Antibody side chains against ribosomal protein uL29

An aspartate sits on a helix with one glutamate beside it and another a turn away. It marks the middle of an acidic site on our target, the bacterial large ribosomal subunit protein uL29.

Target sequence: MNIVEIRALSDEDLLNSLEDQKEAVFNLRFQAATSQLEDMNAIRRTRRDIARIKLVVRERELAAQQGNQPSAPREKSKKGGKK

Starting antibody Fv: VH: QVQLVQSGAEVKKPGASVKVSCKAFGYIFTSHTLHWVRQAPGQGLEWVGWIRPKTGRTRYAQKFQGRVTMTRDTSISTAYMELSRLRSDDTAVYYCARANPYLNRALDSWGQGTMVTVSS VL: DIQMTQSPSSVSASVGDRVTIACQASQYIVSFLNWYQQRPGKAPQLLIYKGSNLQSGVPSRFSGSGSGTDFTLTINSLQPEDFATYYCQQYKDSPFTFGGGTKLEIK

Co-folded model of the target and the binder:
Amino acid sequence: MNIVEIRALSDEDLLNSLEDQKEAVFNLRFQAATSQLEDMNAIRRTRRDIARIKLVVRERELAAQQGNQPSAPREKSKKGGKK
Amino acid sequence: QVQLVQSGAEVKKPGASVKVSCKAFGYIFTSHTLHWVRQAPGQGLEWVGWIRPKTGRTRYAQKFQGRVTMTRDTSISTAYMELSRLRSDDTAVYYCARANPYLNRALDSWGQGTMVTVSS
Amino acid sequence: DIQMTQSPSSVSASVGDRVTIACQASQYIVSFLNWYQQRPGKAPQLLIYKGSNLQSGVPSRFSGSGSGTDFTLTINSLQPEDFATYYCQQYKDSPFTFGGGTKLEIK
């Protein structure tokens, strides 16, 4: 997923995607440890996606903390899983 | 090989509730979001909601909010959808489907469907 | 909610024909669109994800194009197994709505 696609995601979908990719890295590392991993670059690609998602998550957190007055879009805030 | 196996057909009266199960095989159950999609006879597909099995978090279409509950039991790799206060227009085949995080959350594996018939 | 409009609702065609199915989103969805095939009495199957990417095992006669609000599924050289109903689905924002479907029938 490229950065343009990541930036288009809602807060909820962004956090869901982050959780998905973290789980994916765990599964890929397990496959590598059991000699079942056929694509040796998959872990690196998945870690890169995690970094991009974390970047966008951090950008949104900073924007929300810049002393701006809360608005209806901020009240749509996700459950406690903002990170 | 990925497989989603759903519970059998159900016949219910209006006002009752139904609970459909979806058991996952061939992958780590907590690694993928599960969606529920229904299809009334002769009609198109309608999204009901999703559950994240790892956390139990859910999202429902507004139309079902207050009547649908999605749960899971990670110890047996099984998801559930319960729909309450059934009406005749809830008659449909109910599918569970797995979202693939590598394919931009496309629904890449579907259960066989569970027919729910609501009649007086 | 993002509404998905498919056209046509049905189409008659012969084996070997080229068929094009349209899907229009009520809002900009980038390329967050999937296509599914459903044969009578069967569960849907994923054909295309992210507008244009073929799912593993899908024949190359299927292709997807478009972005933004207007998307197209094309089937080149129809085969007997392609007579089914086709659905688009957006996954930009919840609820992840489907189009109304396009039934492809043999002429």

HC and LC mark the antibody's heavy and light chains, each numbered sequentially. All structures and binding effects here are computed, not measured, and may be mistaken.

What happens with HC R52Y, in CDR-H2?

Result: Predicted binding is reduced. The arginine rests against target N16 and E19 and forms salt bridges with E19 and D20. Tyrosine has no positive charge to offer these acids, which may be why the mutant cannot be placed reliably.

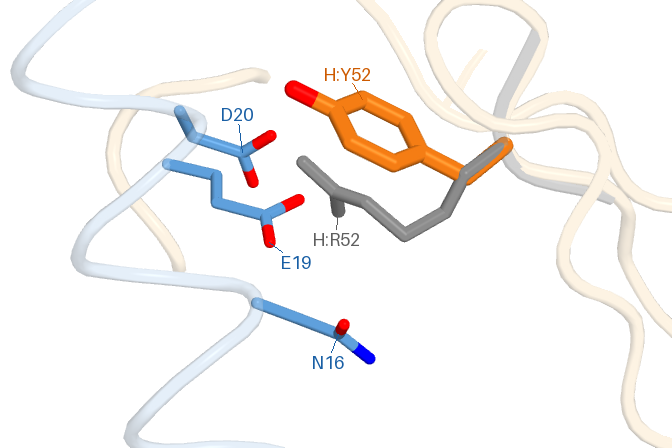
HC R52Y laid onto the earlier pose, with the old side chain gray, the new one orange, and target N16, E19 and D20 blue. In every panel, a dashed line is a polar contact in that particular model; some don't hold up in repeat predictions, and the text doesn't count them.

How does HC N104Y, in CDR-H3, fare?

Result: Predicted affinity is about the same. Asparagine only grazes target M1, whereas tyrosine lies against it, apparently for little return. We keep the starting design.

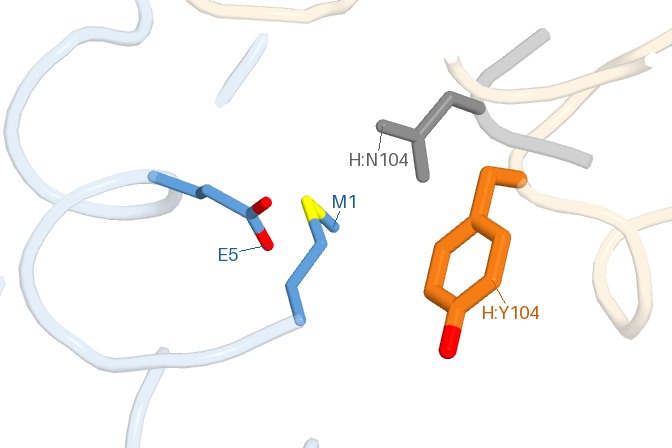
HC N104Y with target M1 and E5.

What do you expect from HC R57Y, in CDR-H2?

Result: Predicted binding is essentially unchanged, and the swap is not kept. The salt bridge to target E19 disappears and the pose shifts. HC I28 now meets target F30 and HC R52 pairs with target E23, so gains elsewhere may offset the losses.

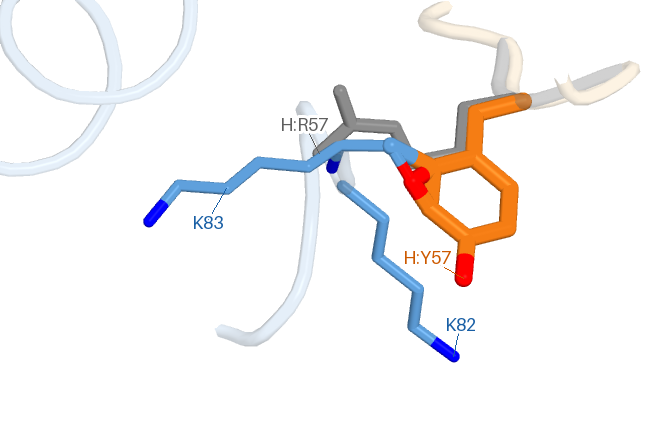
HC R57Y with target K82 and K83, the old binder laid onto the new pose.

And LC F96Q, in CDR-L3?

Result: This mutant is predicted to bind more weakly, and its pose is uncertain. Phenylalanine only brushes target D13, so direct contact explains little. Perhaps the ring supports the neighboring loops.

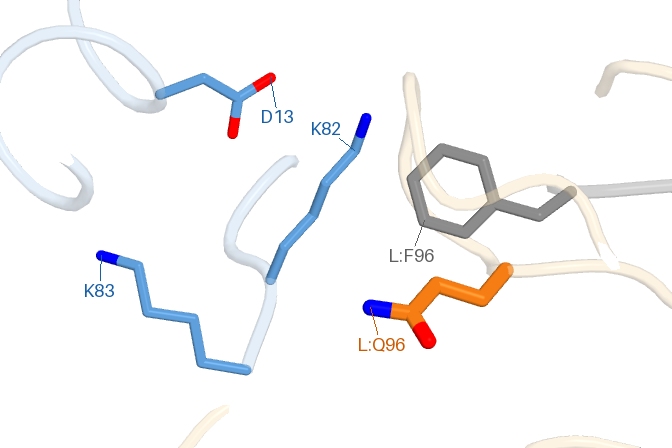
LC F96Q with target D13, K82 and K83.

What does HC T33L do in CDR-H1?

Result: Predicted binding is improved, making this the best design so far. Threonine skims target D20, and leucine is only lightly in touch with N16 and D20. Nearby, however, HC R52 trades packing against target N16 for hydrogen bonding, so leucine may help by positioning that arginine.

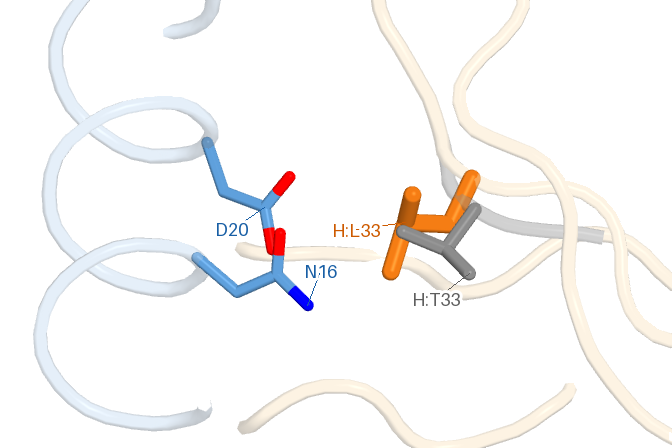
HC T33L with target N16 and D20.

With HC L33 carried forward, what about HC R52A?

Result: Predicted affinity decreases sharply. Arginine hydrogen-bonds to target N16, lies along E19 and pairs with D20. Alanine's methyl group presumably replaces none of this, and no dependable pose emerges.

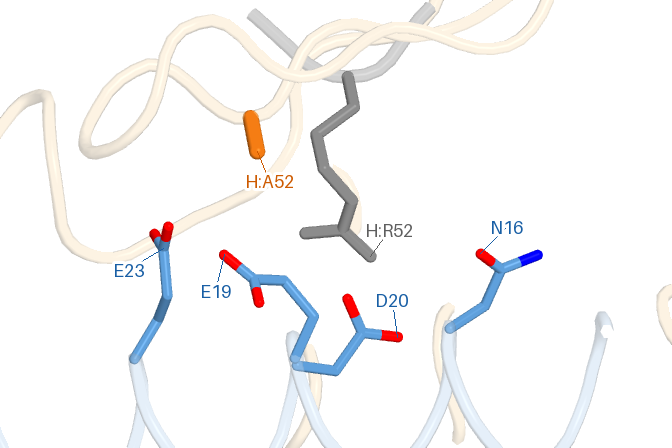
HC R52A with target N16, E19, D20 and E23.

How does valine compare, in HC R52V?

Result: It gives a far poorer predicted binder than the best design so far, with no settled placement. Valine is short and nonpolar, a likely mismatch for target N16 and D20.

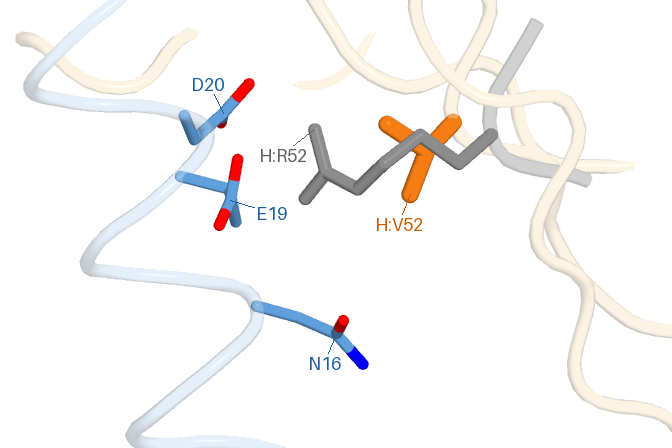
HC R52V with target N16, E19 and D20.

What follows from HC R105F, in CDR-H3?

Result: The modelled interaction gets much weaker. Arginine forms a salt bridge with target D13, which a neutral ring cannot do. That loss is a plausible cause, though the mutant's pose is too uncertain to inspect.

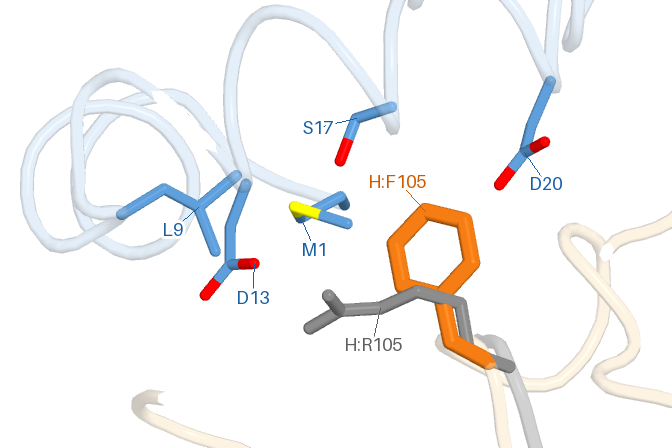
HC R105F with target M1, L9, D13, S17 and D20.

Where would you rank HC N104I?

Result: Predicted affinity holds level, so asparagine stays. Isoleucine settles against target M1, while HC R52 and HC R57 gain salt bridges to target E19. As with tyrosine, closer contact with M1 brings no clear benefit.

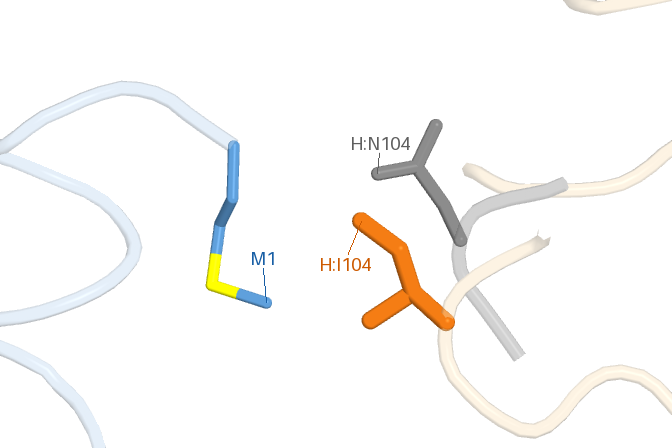
HC N104I with target M1.

What comes of HC K54R, in CDR-H2?

Result: The mutant is predicted to bind more tightly and becomes the best design so far. Lysine pairs with target E23, while arginine keeps that partner and also reaches E19, probably because its broad charged tip can span neighboring acids. HC R52 also engages target E23, and HC S31 meets target N27.

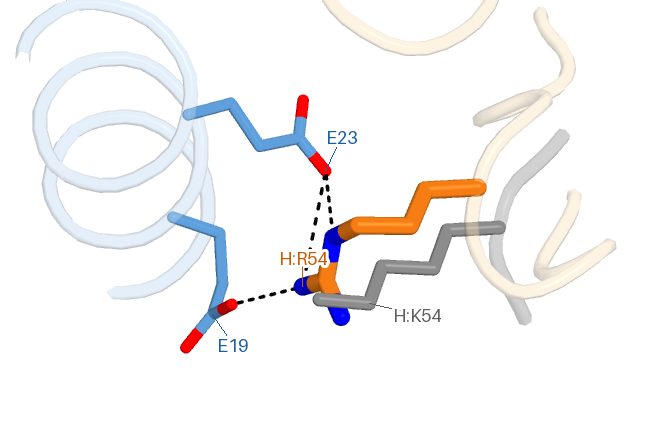
HC K54R with target E19 and E23.

Building on HC T33L+K54R, what does HC H32Y do in CDR-H1?

Result: Predicted binding hardly moves, and histidine stays. Faint contact with target E23 gives way to a hydrogen bond with N27, but the backbone of HC P101 loses its hydrogen bond to target Q21. The changes may cancel.

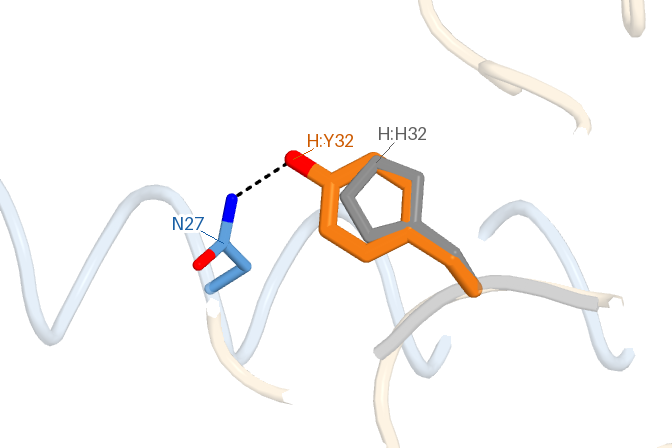
HC H32Y with target N27, the old binder laid onto the new pose.

What about HC N100T, in CDR-H3?

Result: Predicted binding is greatly reduced, although neither side chain holds a consistent contact with the target. HC P101 and HC Y102 lose their hydrogen bonds to target Q21 and A24, while HC L103 gains contact with target M1 and S17. This suggests that asparagine helps set the loop's shape.

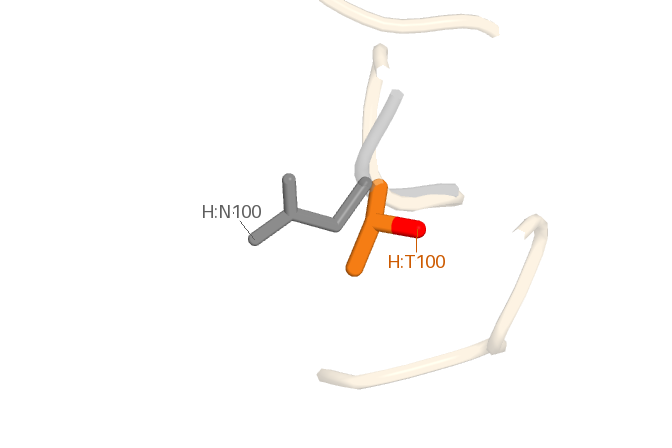
HC N100T, with no target residue near enough to draw.

How does HC R52L turn out?

Result: The mutant is predicted to bind far more weakly and cannot be positioned with confidence. By now the arginine bridges to target D20 and E23 as well as bonding to N16. Leucine supplies bulk, which seems no substitute for that polar network.

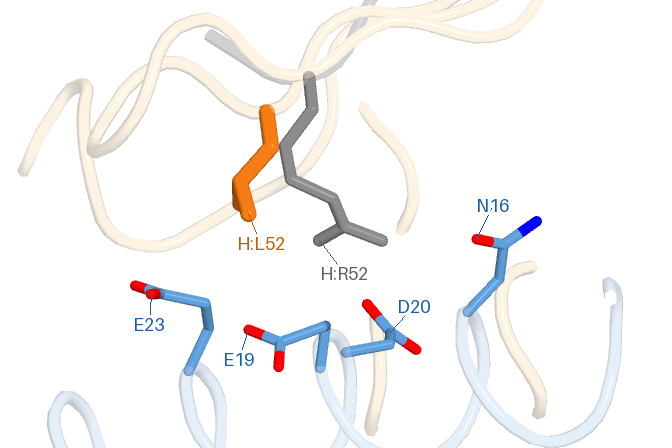
HC R52L with target N16, E19, D20 and E23.

What is the effect of exchanging isomers with HC L33I?

Result: Predicted affinity decreases. Both residues only graze target N16 and D20, but HC R105 loses a hydrogen bond to target S17 and LC F96 loses its packing against target D13. Branching closer to the backbone may disturb the fit between loops.

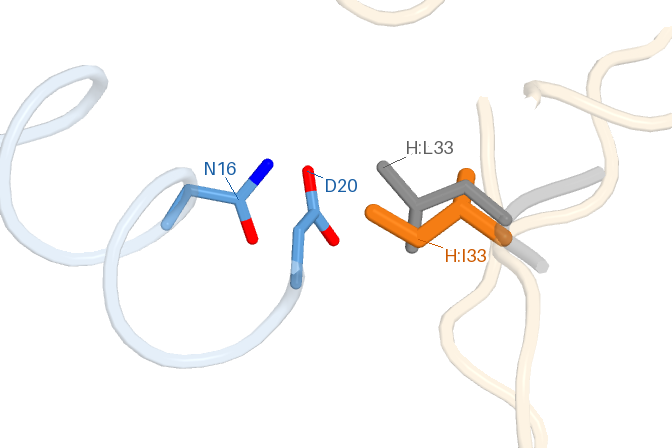
HC L33I with target N16 and D20.

And HC T30Y, in CDR-H1?

Result: The modelled interaction gets weaker. Threonine scarcely reaches target E23, whereas tyrosine leans on F26. Elsewhere HC R105 loses its hydrogen bond to target S17, which may outweigh the new aromatic contact.

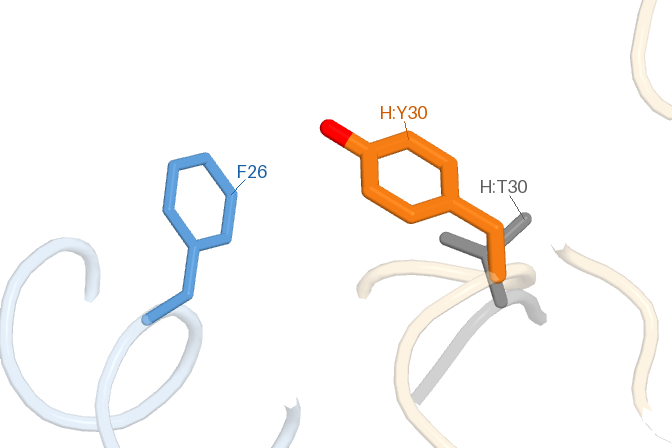
HC T30Y with target F26.

What would you guess for HC R52S?

Result: Predicted affinity falls steeply, and the pose is unresolved. Serine can form hydrogen bonds, but it is uncharged and probably too short to take over arginine's links to target N16, D20 and E23.

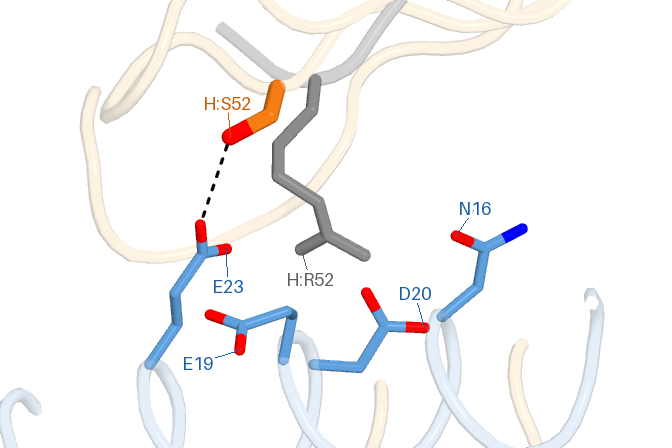
HC R52S with target N16, E19, D20 and E23.

How does HC Y102L, in CDR-H3, compare?

Result: Predicted affinity increases, and the swap is kept. Tyrosine lies against target A24 and L28 and hydrogen-bonds to the A24 backbone. Leucine retains only the L28 contact, and LC F96 loses its packing against target D13. A compact nonpolar side chain may suit this patch, but the contacts alone do not explain the gain.

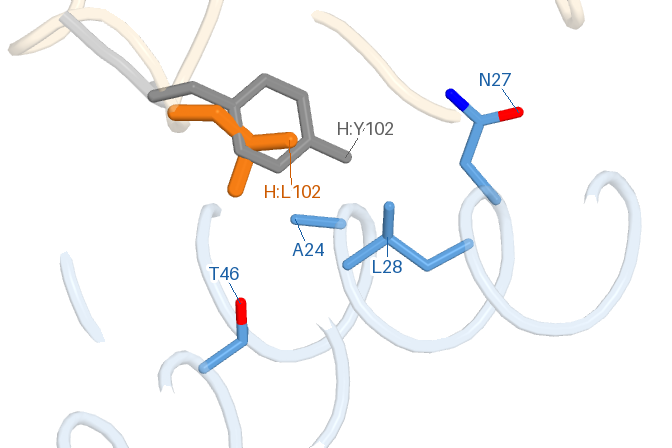
HC Y102L with target A24, N27, L28 and T46.

The best design overall is HC T33L+K54R+Y102L, a far better predicted binder than the start, with an interface modelled at moderate confidence.

Its sequence: VH: QVQLVQSGAEVKKPGASVKVSCKAFGYIFTSHLLHWVRQAPGQGLEWVGWIRPRTGRTRYAQKFQGRVTMTRDTSISTAYMELSRLRSDDTAVYYCARANPLLNRALDSWGQGTMVTVSS VL: DIQMTQSPSSVSASVGDRVTIACQASQYIVSFLNWYQQRPGKAPQLLIYKGSNLQSGVPSRFSGSGSGTDFTLTINSLQPEDFATYYCQQYKDSPFTFGGGTKLEIK

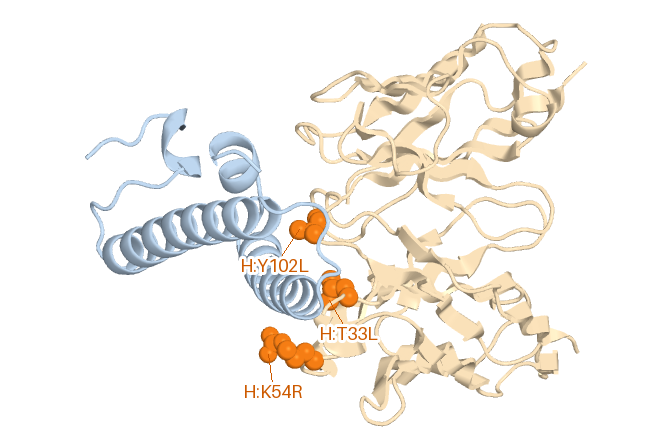
The whole final complex, with the target pale blue, the binder pale orange, and side chains that differ from the start as orange spheres.

So what does this target want? The predictions favor long, positive side chains facing its acidic helix: arginine at HC 52 for target N16, D20 and E23, and arginine at HC 54 for target E19 and E23. They also favor leucine at HC 33, perhaps as support, and at HC 102, against target L28. Around these, HC R59 and LC K50 pair with target E12 and E5, while HC I28 covers target F30 and LC F32 covers target M1 and L9, though no swap tests those positions.

The predictions argue against replacing HC R52, and they prefer arginine to phenylalanine at HC 105, even though its salt bridge is not among the final contacts. Extra bulk brings no advantage at HC 32 or HC 104, and tyrosine at HC 30 is a setback. They also favor keeping HC N100 and LC F96, which appear to matter despite little direct contact with the target.